# Side-chain swaps in a minibinder against ribosomal protein bS16

The target is small ribosomal subunit protein bS16 from the Bacteroidota/Chlorobiota group.

Target sequence: MSVKLRMRRMGRKKIPVFSIVATDSRNARDGRYIEDLGRYYPLEQPATVQVDEERVLYWLENGAQPSDTVRSLISKRGLMLHHHLKKKGKSPEQIAEAVDEHIQRLEEKGEDIKMTAEMRRAQAIEEERERAAELEEQRRKEEEERRKAEEEAKAKAEAEAKAAEEKAAAEAEEDADESDTADADAAEVEAADDADAAEATDEDAADESDDTPKSDA

Starting binder sequence: SEEEDYETLEYYFEQVKQQARELIEEIRAMGIEDPEELERRMQEAAKHYFDLLSFMIPNFFESEPGLSEEFYRRAEELRQRFGRELQEIVRQ

The predicted pose of the binder on its target:
Amino acid sequence: MSVKLRMRRMGRKKIPVFSIVATDSRNARDGRYIEDLGRYYPLEQPATVQVDEERVLYWLENGAQPSDTVRSLISKRGLMLHHHLKKKGKSPEQIAEAVDEHIQRLEEKGEDIKMTAEMRRAQAIEEERERAAELEEQRRKEEEERRKAEEEAKAKAEAEAKAAEEKAAAEAEEDADESDTADADAAEVEAADDADAAEATDEDAADESDDTPKSDA
Amino acid sequence: SEEEDYETLEYYFEQVKQQARELIEEIRAMGIEDPEELERRMQEAAKHYFDLLSFMIPNFFESEPGLSEEFYRRAEELRQRFGRELQEIVRQ
Repeated sequence: MSVKLRMRRMGRKKIPVFSIVATDSRNARDGRYIEDLGRYYPLEQPATVQVDEERVLYWLENGAQPSDTVRSLISKRGLMLHHHLKKKGKSPEQIAEAVDEHIQRLEEKGEDIKMTAEMRRAQAIEEERERAAELEEQRRKEEEERRKAEEEAKAKAEAEAKAAEEKAAAEAEEDADESDTADADAAEVEAADDADAAEATDEDAADESDDTPKSDA
Repeated sequence: SEEEDYETLEYYFEQVKQQARELIEEIRAMGIEDPEELERRMQEAAKHYFDLLSFMIPNFFESEPGLSEEFYRRAEELRQRFGRELQEIVRQ
């Protein structure tokens, strides 16, 4: 039995939809076929090919000859490569790897061509991504500055507590040092700076994202 | 009939041309700064759709037995006409 894999027109007048069929080559092209292997929808975006890959490979192994158009479609699915490598005795793993690489190359080409409506949306998404990254970087810098201010305030409070403790100890013997203690409150030197006015709000994203140095993931 | 098949082919070509127009117009609206890159993308889109048109002709011959050589000649003329129309879209 001589089998061909060919296109068969289906669907309504003016709407080109095709089936991919296995047919006996001795039959006239009267619509008779052995097996329906899939569909080709050329007007979909993207154009869609649906095939039963196991059945296509079965027929190829049994000597079926694909028409030029069927060969083109199933080749893009890696089925001709699969068949060829199997005839060469390659292992299933080698075949799978080669077919995956082949399909990936074709998909990269297809994406370059078919992304135009999505290109406008991609631009908008990328701008939103950039703004979000700038906001996250700003938030990270503000958080770091708050943490630093908290450490400075804690250190200042500890220094003040220590100075007060020393002053109290000195006063227990004589209060000769009292005249100096008003100037000795050093803890105020660093922490009182006012980031105070901003401490809750800077953490809340007040800043307009001035730069984008590396954020840390 | 052969005339119905030609009408189907022509409808397909019109739809593909409209898809190509939409894609090329969106490429043009993207604000690509390099004029050579803009031209390259538009020409690549036009070629993609022209290849789809060119692929459809043998599909019809495989799927509809008995199409005449006159049908093939008309289909090739249609393909050439639409190829020129795709280039007109690029040059807008």

All structures and outcomes described here are computed predictions, and none has been measured experimentally.

Trial 1. The starting binder is the first template, meaning the best design so far. Tyr12→Trp enlarges a ring in helix 1 that rests against target Pro16, Pro42 and Leu43. For binding to the target, the swap is predicted to be about neutral, and the template stays. Tryptophan keeps target Pro16, trades Pro42 and Leu43 for Arg9, Ile15 and Phe18, and hydrogen-bonds to the Lys14 backbone. Binder Thr8 loses its bond to that backbone, and binder Met56 and Phe60 leave target Phe18, so gains and losses may cancel.

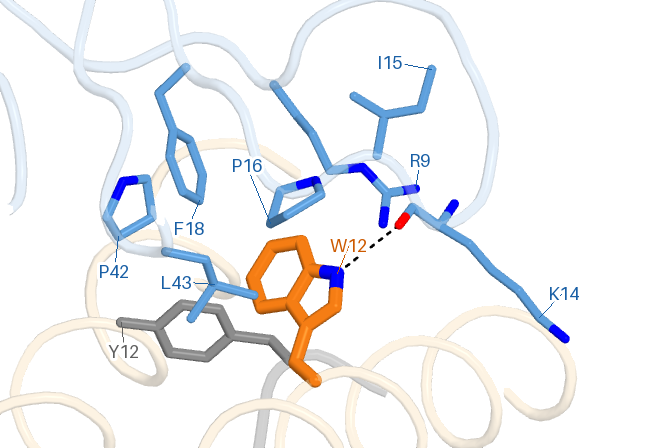
Tyr12→Trp near target Lys14, Pro16, Phe18 and Leu43, with the old side chain gray, the new one orange and target residues blue. Each close-up shows one of several predicted models, with close polar atoms joined by dashes; only those that persist from model to model count as bonds in the text.

Trial 2. Pro65→Tyr replaces a loop residue that only grazes target Arg29. The swap is predicted to make the binder bind far worse. The variant cannot be placed reliably on the target. So slight a contact hardly explains this; proline's restricted backbone may shape the loop, or tyrosine may lack room.

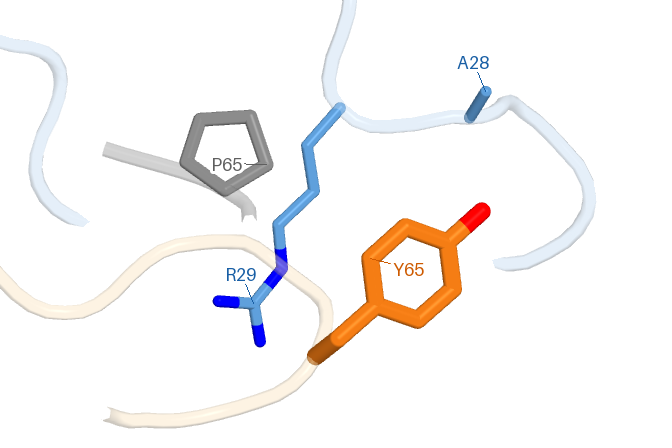
Pro65→Tyr, overlaid on the template's pose, beside target Ala28 and Arg29.

Trial 3. The swaps are Tyr12→Phe/Glu26→Lys/Arg41→Met/Phe55→Gln. Binder Tyr12 touches target Pro16, Pro42 and Leu43, Glu26 brushes target Ala117, Glu118 and Arg120, and Arg41 has no lasting partner. Phe55, in helix 2, nestles among target Tyr40, Thr69, Ser72 and Leu73. The combination greatly reduces predicted affinity and leaves no dependable complex. Putting a polar amide in the largely nonpolar site of Phe55 is a plausible cause, though no swap is isolated.

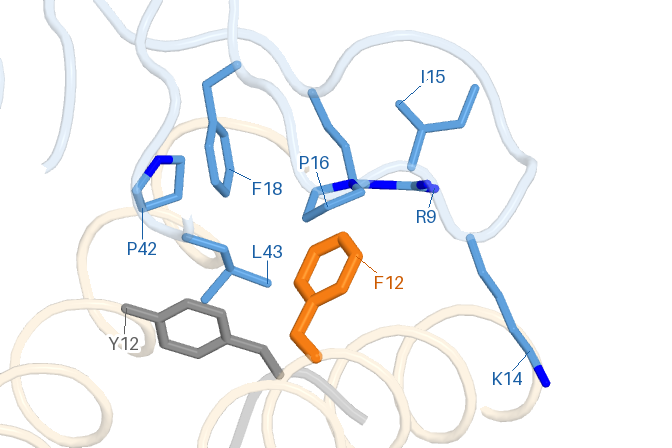
Tyr12→Phe near target Pro16, Phe18, Pro42 and Leu43.

Trial 4. Thr8→Phe changes a helix 1 residue that touches target Lys14 and Pro16 and hydrogen-bonds to the Lys14 backbone. In the model, the variant performs far worse than the template. Its placement is uncertain, perhaps because a large ring cannot fit so close to the target's loop.

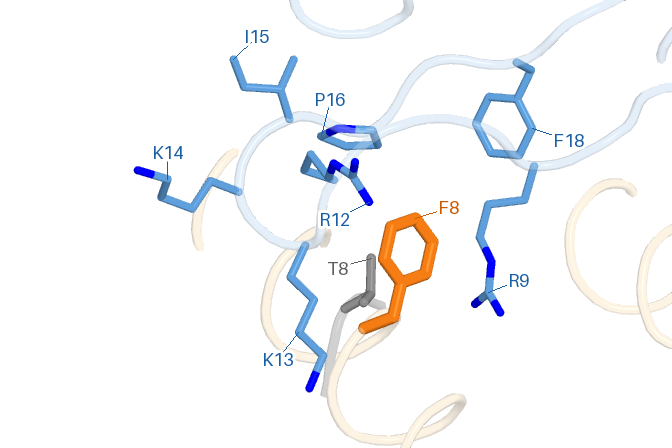
Thr8→Phe beside target Lys13, Lys14 and Pro16.

Trial 5. Glu62→Arg reverses the charge of a helix 2 residue that hydrogen-bonds to target Ser67 and to both the side chain and backbone of Thr69. There is reason to expect that the swap makes binding much weaker. No clear binding mode emerges. A carboxylate accepts hydrogen bonds from hydroxyls and backbone amides, a role that arginine, a donor, probably cannot take over.

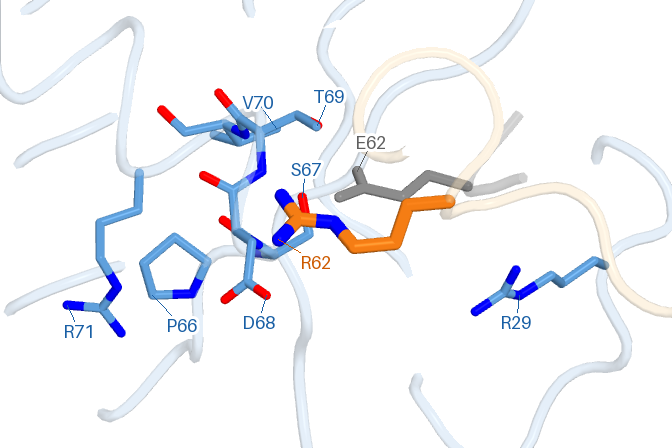
Glu62→Arg, overlaid on the template's pose, near target Ser67, Asp68 and Thr69.

Trial 6. The swaps are Gln15→Ile/Leu23→Tyr/Ile27→Ala/Asn59→Ser. In helix 1, Gln15 lies against target Leu43, while Leu23 and, marginally, Ile27 touch target Thr116. In helix 2, Asn59 contacts target Met7 and Phe18 and hydrogen-bonds to Thr69. For this binder, the set severely hinders predicted binding, and the new contacts cannot be assigned. Altered packing along helix 1 or too small a side chain at position 59 could be responsible.

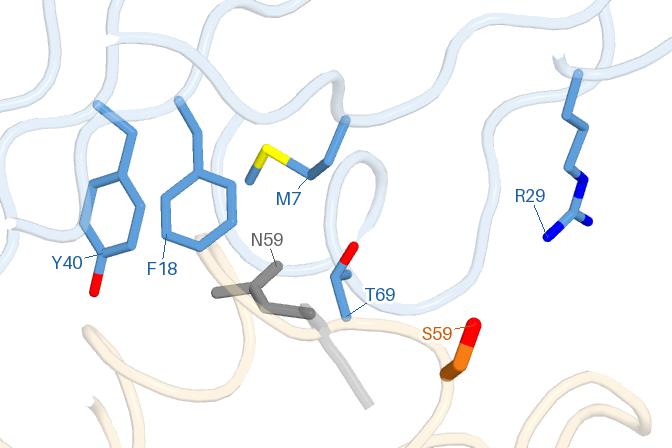
Asn59→Ser, overlaid on the template's pose, near target Met7, Phe18 and Thr69.

Trial 7. The swaps are Tyr11→Phe/Arg41→Lys/Ser63→Phe/Glu64→Asp. Binder Tyr11 leans on target Lys14, and binder Arg41 makes no persistent contact. Ser63, ending helix 2, sits against target Met7, Arg8, Arg9 and Phe18, while Glu64 in the following loop forms a salt bridge with target Arg9. For binding to the target, the set is predicted to be highly detrimental. No reliable arrangement is found. Phenylalanine may crowd the serine's site, and the shorter aspartate may fall short of target Arg9, but these effects cannot be separated.

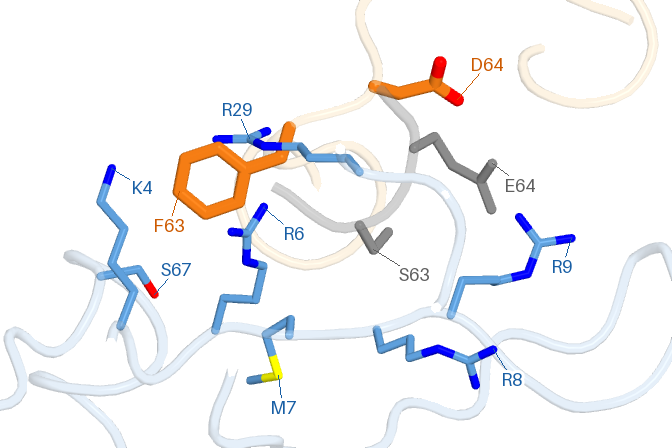
Ser63→Phe/Glu64→Asp, overlaid on the template's pose, near target Met7, Arg8 and Arg9.

Trial 8. Glu25→Tyr alters a helix 1 position with no regular target partner. The swap is predicted to make the binder bind worse. Tyrosine finds no partner either, but binder Tyr12 shifts from target Pro42 and Leu43 toward Lys14 and Ile15, and binder Thr8 loses its hydrogen bond. The effect appears indirect, and the contacts do not establish its cause.

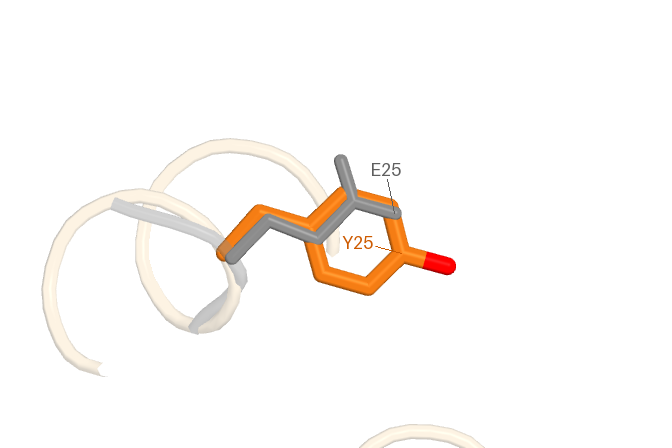
Glu25→Tyr, with the template overlaid on the variant's pose and no target residue near enough to draw.

Trial 9. Thr8→Arg puts a long cation in place of the threonine adjoining target Lys14 and Pro16. The substitution sharply reduces predicted affinity, leaving the complex poorly defined. Repulsion from target Arg9, Lys13 and Lys14 may contribute, but bulk would account for both arginine and phenylalanine faring badly here.

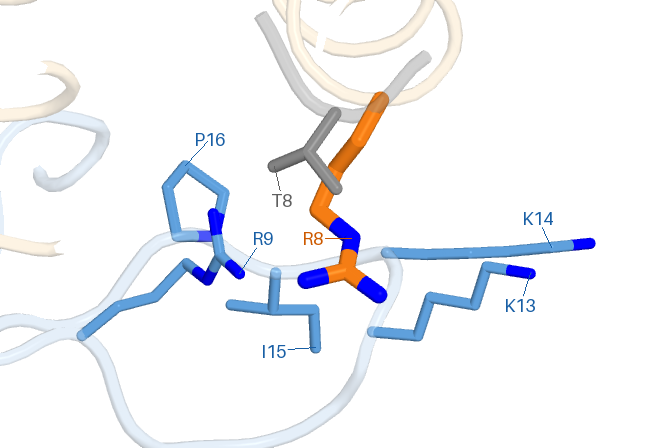
Thr8→Arg among target Arg9, Lys13, Lys14 and Pro16.

Trial 10. Asn59→Thr changes the helix 2 residue that touches target Met7 and Phe18 and hydrogen-bonds to Thr69. In the model, the variant performs better than the template and replaces it. Threonine keeps target Met7 and Phe18 but gives up Thr69; its methyl group may suit these nonpolar neighbours better than an amide does. Binder Thr8 also loses its bond to target Lys14, so both hydrogen bonds seem dispensable.

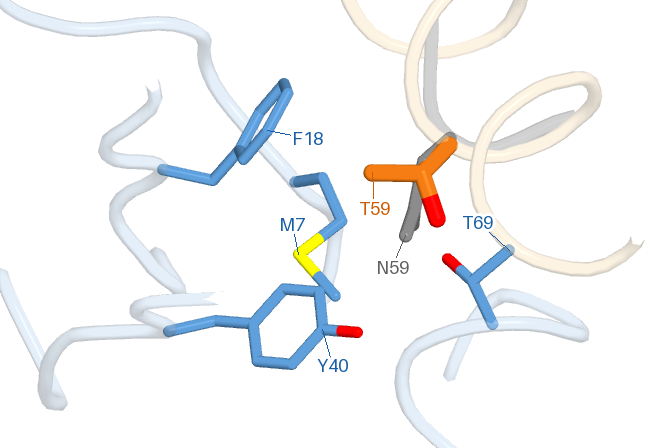
Asn59→Thr near target Met7, Phe18, Tyr40 and Thr69.

Trial 11. Tyr49→Leu removes a helix 2 ring that has no sustained contact with the target. There is reason to expect that the swap makes binding weaker, and tyrosine stays. Leucine likewise has no partner, and binder Gln19 loses touch with target Gln45. The contacts explain little; the ring may support the binder's own helix packing.

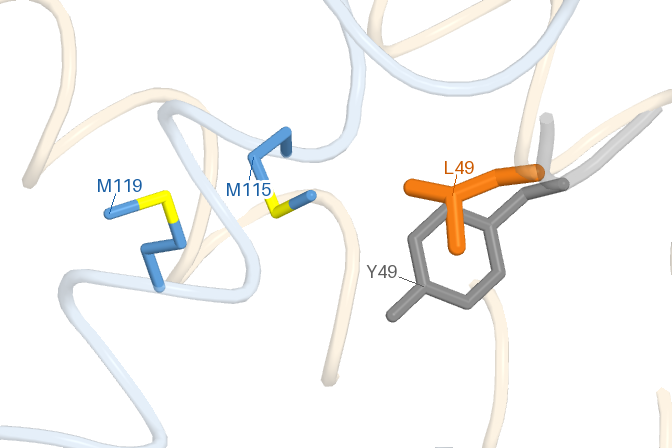
Tyr49→Leu with target Met115 and Met119.

Trial 12. Phe55→Ala trims away the ring seated against target Tyr40, Thr69, Ser72 and Leu73. For this binder, the swap greatly hinders predicted binding. The model no longer settles on a placement, probably because a methyl group cannot cover the patch. This single swap suggests that Phe55 is an anchor, in keeping with trial 3.

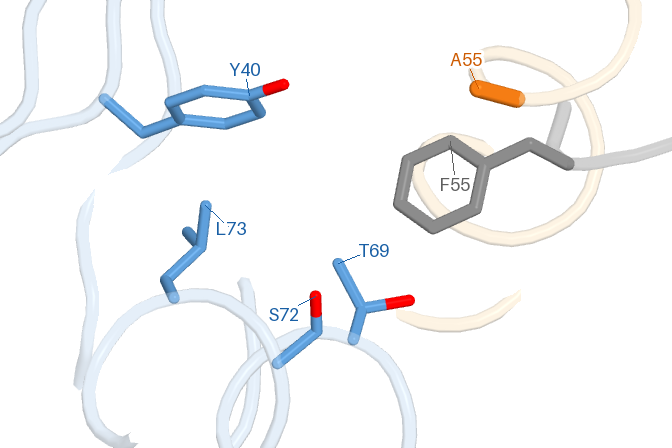
Phe55→Ala facing target Tyr40, Thr69, Ser72 and Leu73.

Trial 13. Tyr12→Ile replaces a ring that, in the current template, touches only target Pro16. For binding to the target, the swap is predicted to be beneficial, and it joins Thr59 in the template. Isoleucine touches the same proline, so new contacts do not explain the gain. A compact nonpolar side chain may simply fit there more easily.

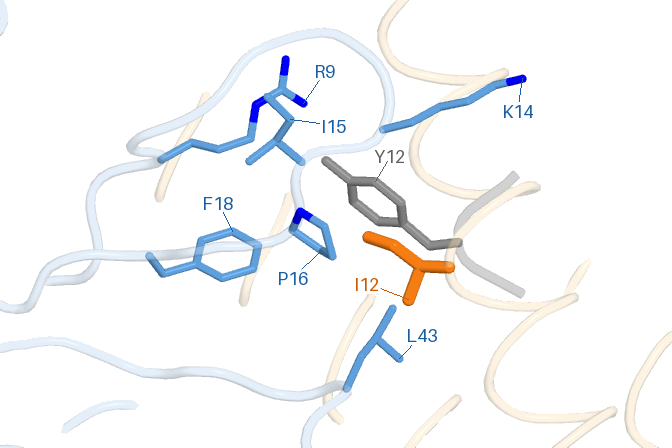
Tyr12→Ile near target Lys14, Pro16 and Phe18.

Trial 14. The swaps are Tyr6→Phe/Ile12→Trp/Val16→Ala/Pro58→Lys. In helix 1, Tyr6 has no stable partner, Ile12 meets target Pro16, and Val16 skims target Leu43. In helix 2, Pro58 rests on target Thr69. The set is predicted to make the binder bind better, and all four swaps enter the template. Trp12 touches target Pro16 and Phe18 and hydrogen-bonds to the Lys14 backbone. Lys58 retains target Thr69 and adds a salt bridge to Asp68, although binder Glu62 now lies near that same negative charge. Binder Met56 moves from target Phe18 to Leu43, and binder Ser63 leaves target Arg9 and Phe18. The salt bridge, the broader ring or the removal of a proline from a helix could each help. None can be credited alone, and tryptophan by itself is about neutral in trial 1.

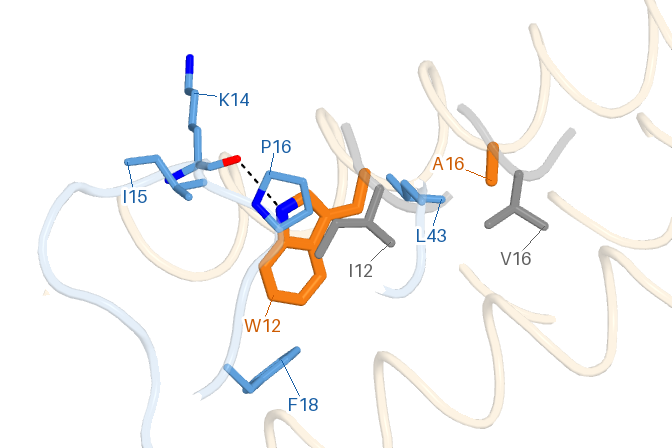
Ile12→Trp/Val16→Ala near target Lys14, Pro16, Phe18 and Leu43.

Trial 15. Arg41→Gln removes a charge from helix 2 at a position without a consistent target contact. The substitution is roughly neutral with respect to predicted affinity and is not kept. Glutamine hydrogen-bonds to target Arg120, but such a peripheral bond may do little more than replace one to water.

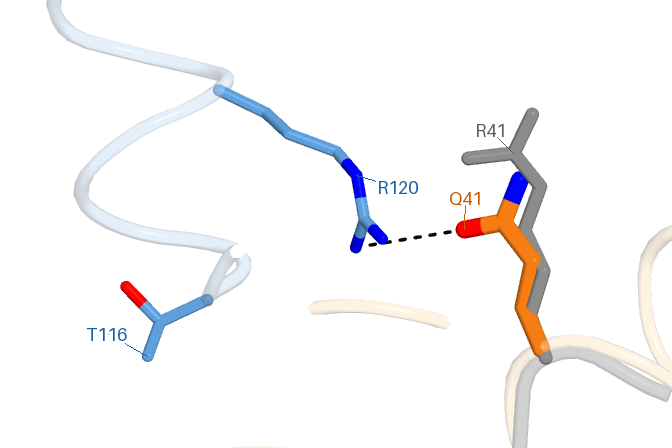
Arg41→Gln near target Thr116 and Arg120.

Trial 16. The swaps, all in helix 2, are Leu52→Met/Lys58→Ala/Phe60→Tyr/Glu62→Tyr. Leu52 touches target Pro42, Lys58 pairs with target Asp68, Phe60 lies against target Arg9, and Glu62 hydrogen-bonds to target Ser67 and Thr69. In the model, the variant performs far worse than the template and has no trustworthy placement. Removing the lysine and glutamate that grip the same stretch of target is a likely cause, consistent with trial 5, though the other swaps may contribute.

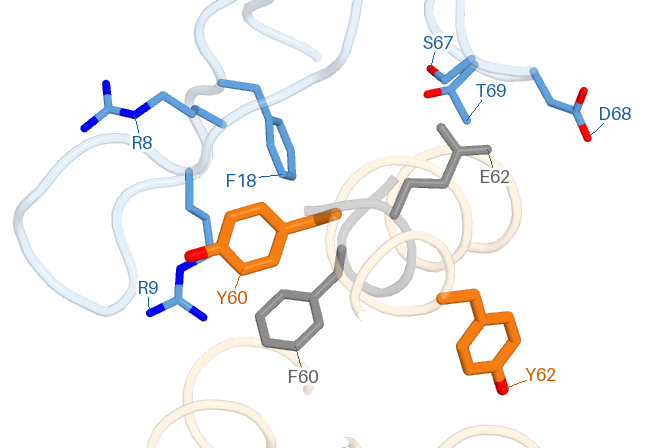
Phe60→Tyr/Glu62→Tyr, overlaid on the template's pose, near target Arg9, Ser67, Asp68 and Thr69.

The best design overall comes from trial 14. It carries Tyr6→Phe/Tyr12→Trp/Val16→Ala/Pro58→Lys/Asn59→Thr relative to the start and is predicted to bind far better, with a confidently modelled interface.

Final binder sequence: SEEEDFETLEYWFEQAKQQARELIEEIRAMGIEDPEELERRMQEAAKHYFDLLSFMIKTFFESEPGLSEEFYRRAEELRQRFGRELQEIVRQ

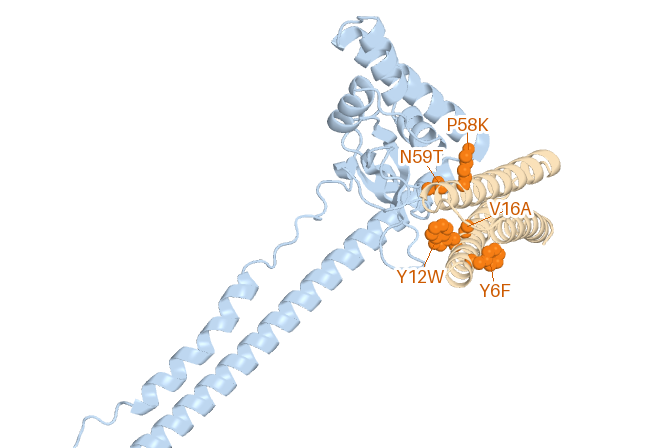
The final complex, with the target pale blue, the binder pale orange and side chains that differ from the start as orange spheres.

Against this target, the predictions favor a helix 2 that combines nonpolar packing with a polar grip. Binder position 55 calls for a large nonpolar side chain such as phenylalanine against target Tyr40, Thr69, Ser72 and Leu73, and position 62 for a glutamate bonded to target Ser67 and Thr69. At position 59, threonine is preferred to asparagine beside target Met7 and Phe18. Lysine at position 58 complements target Asp68, though its support comes only from combined swaps.

In helix 1, the predictions favor a small residue such as threonine at position 8 and a hydrophobic one at position 12 against target Pro16, either isoleucine or, with its accompanying swaps, tryptophan. Binder Gln15, Gln19, Leu52 and Met56 extend the interface over the target loop bearing Pro42 and Leu43.

The predictions disfavor bulk at binder position 8, loss of the ring at 55 and charge reversal at 62. They also caution against treating binder Glu25, Tyr49 and Pro65 as free to vary, since the swap tried at each lowers predicted binding despite little or no contact with the target.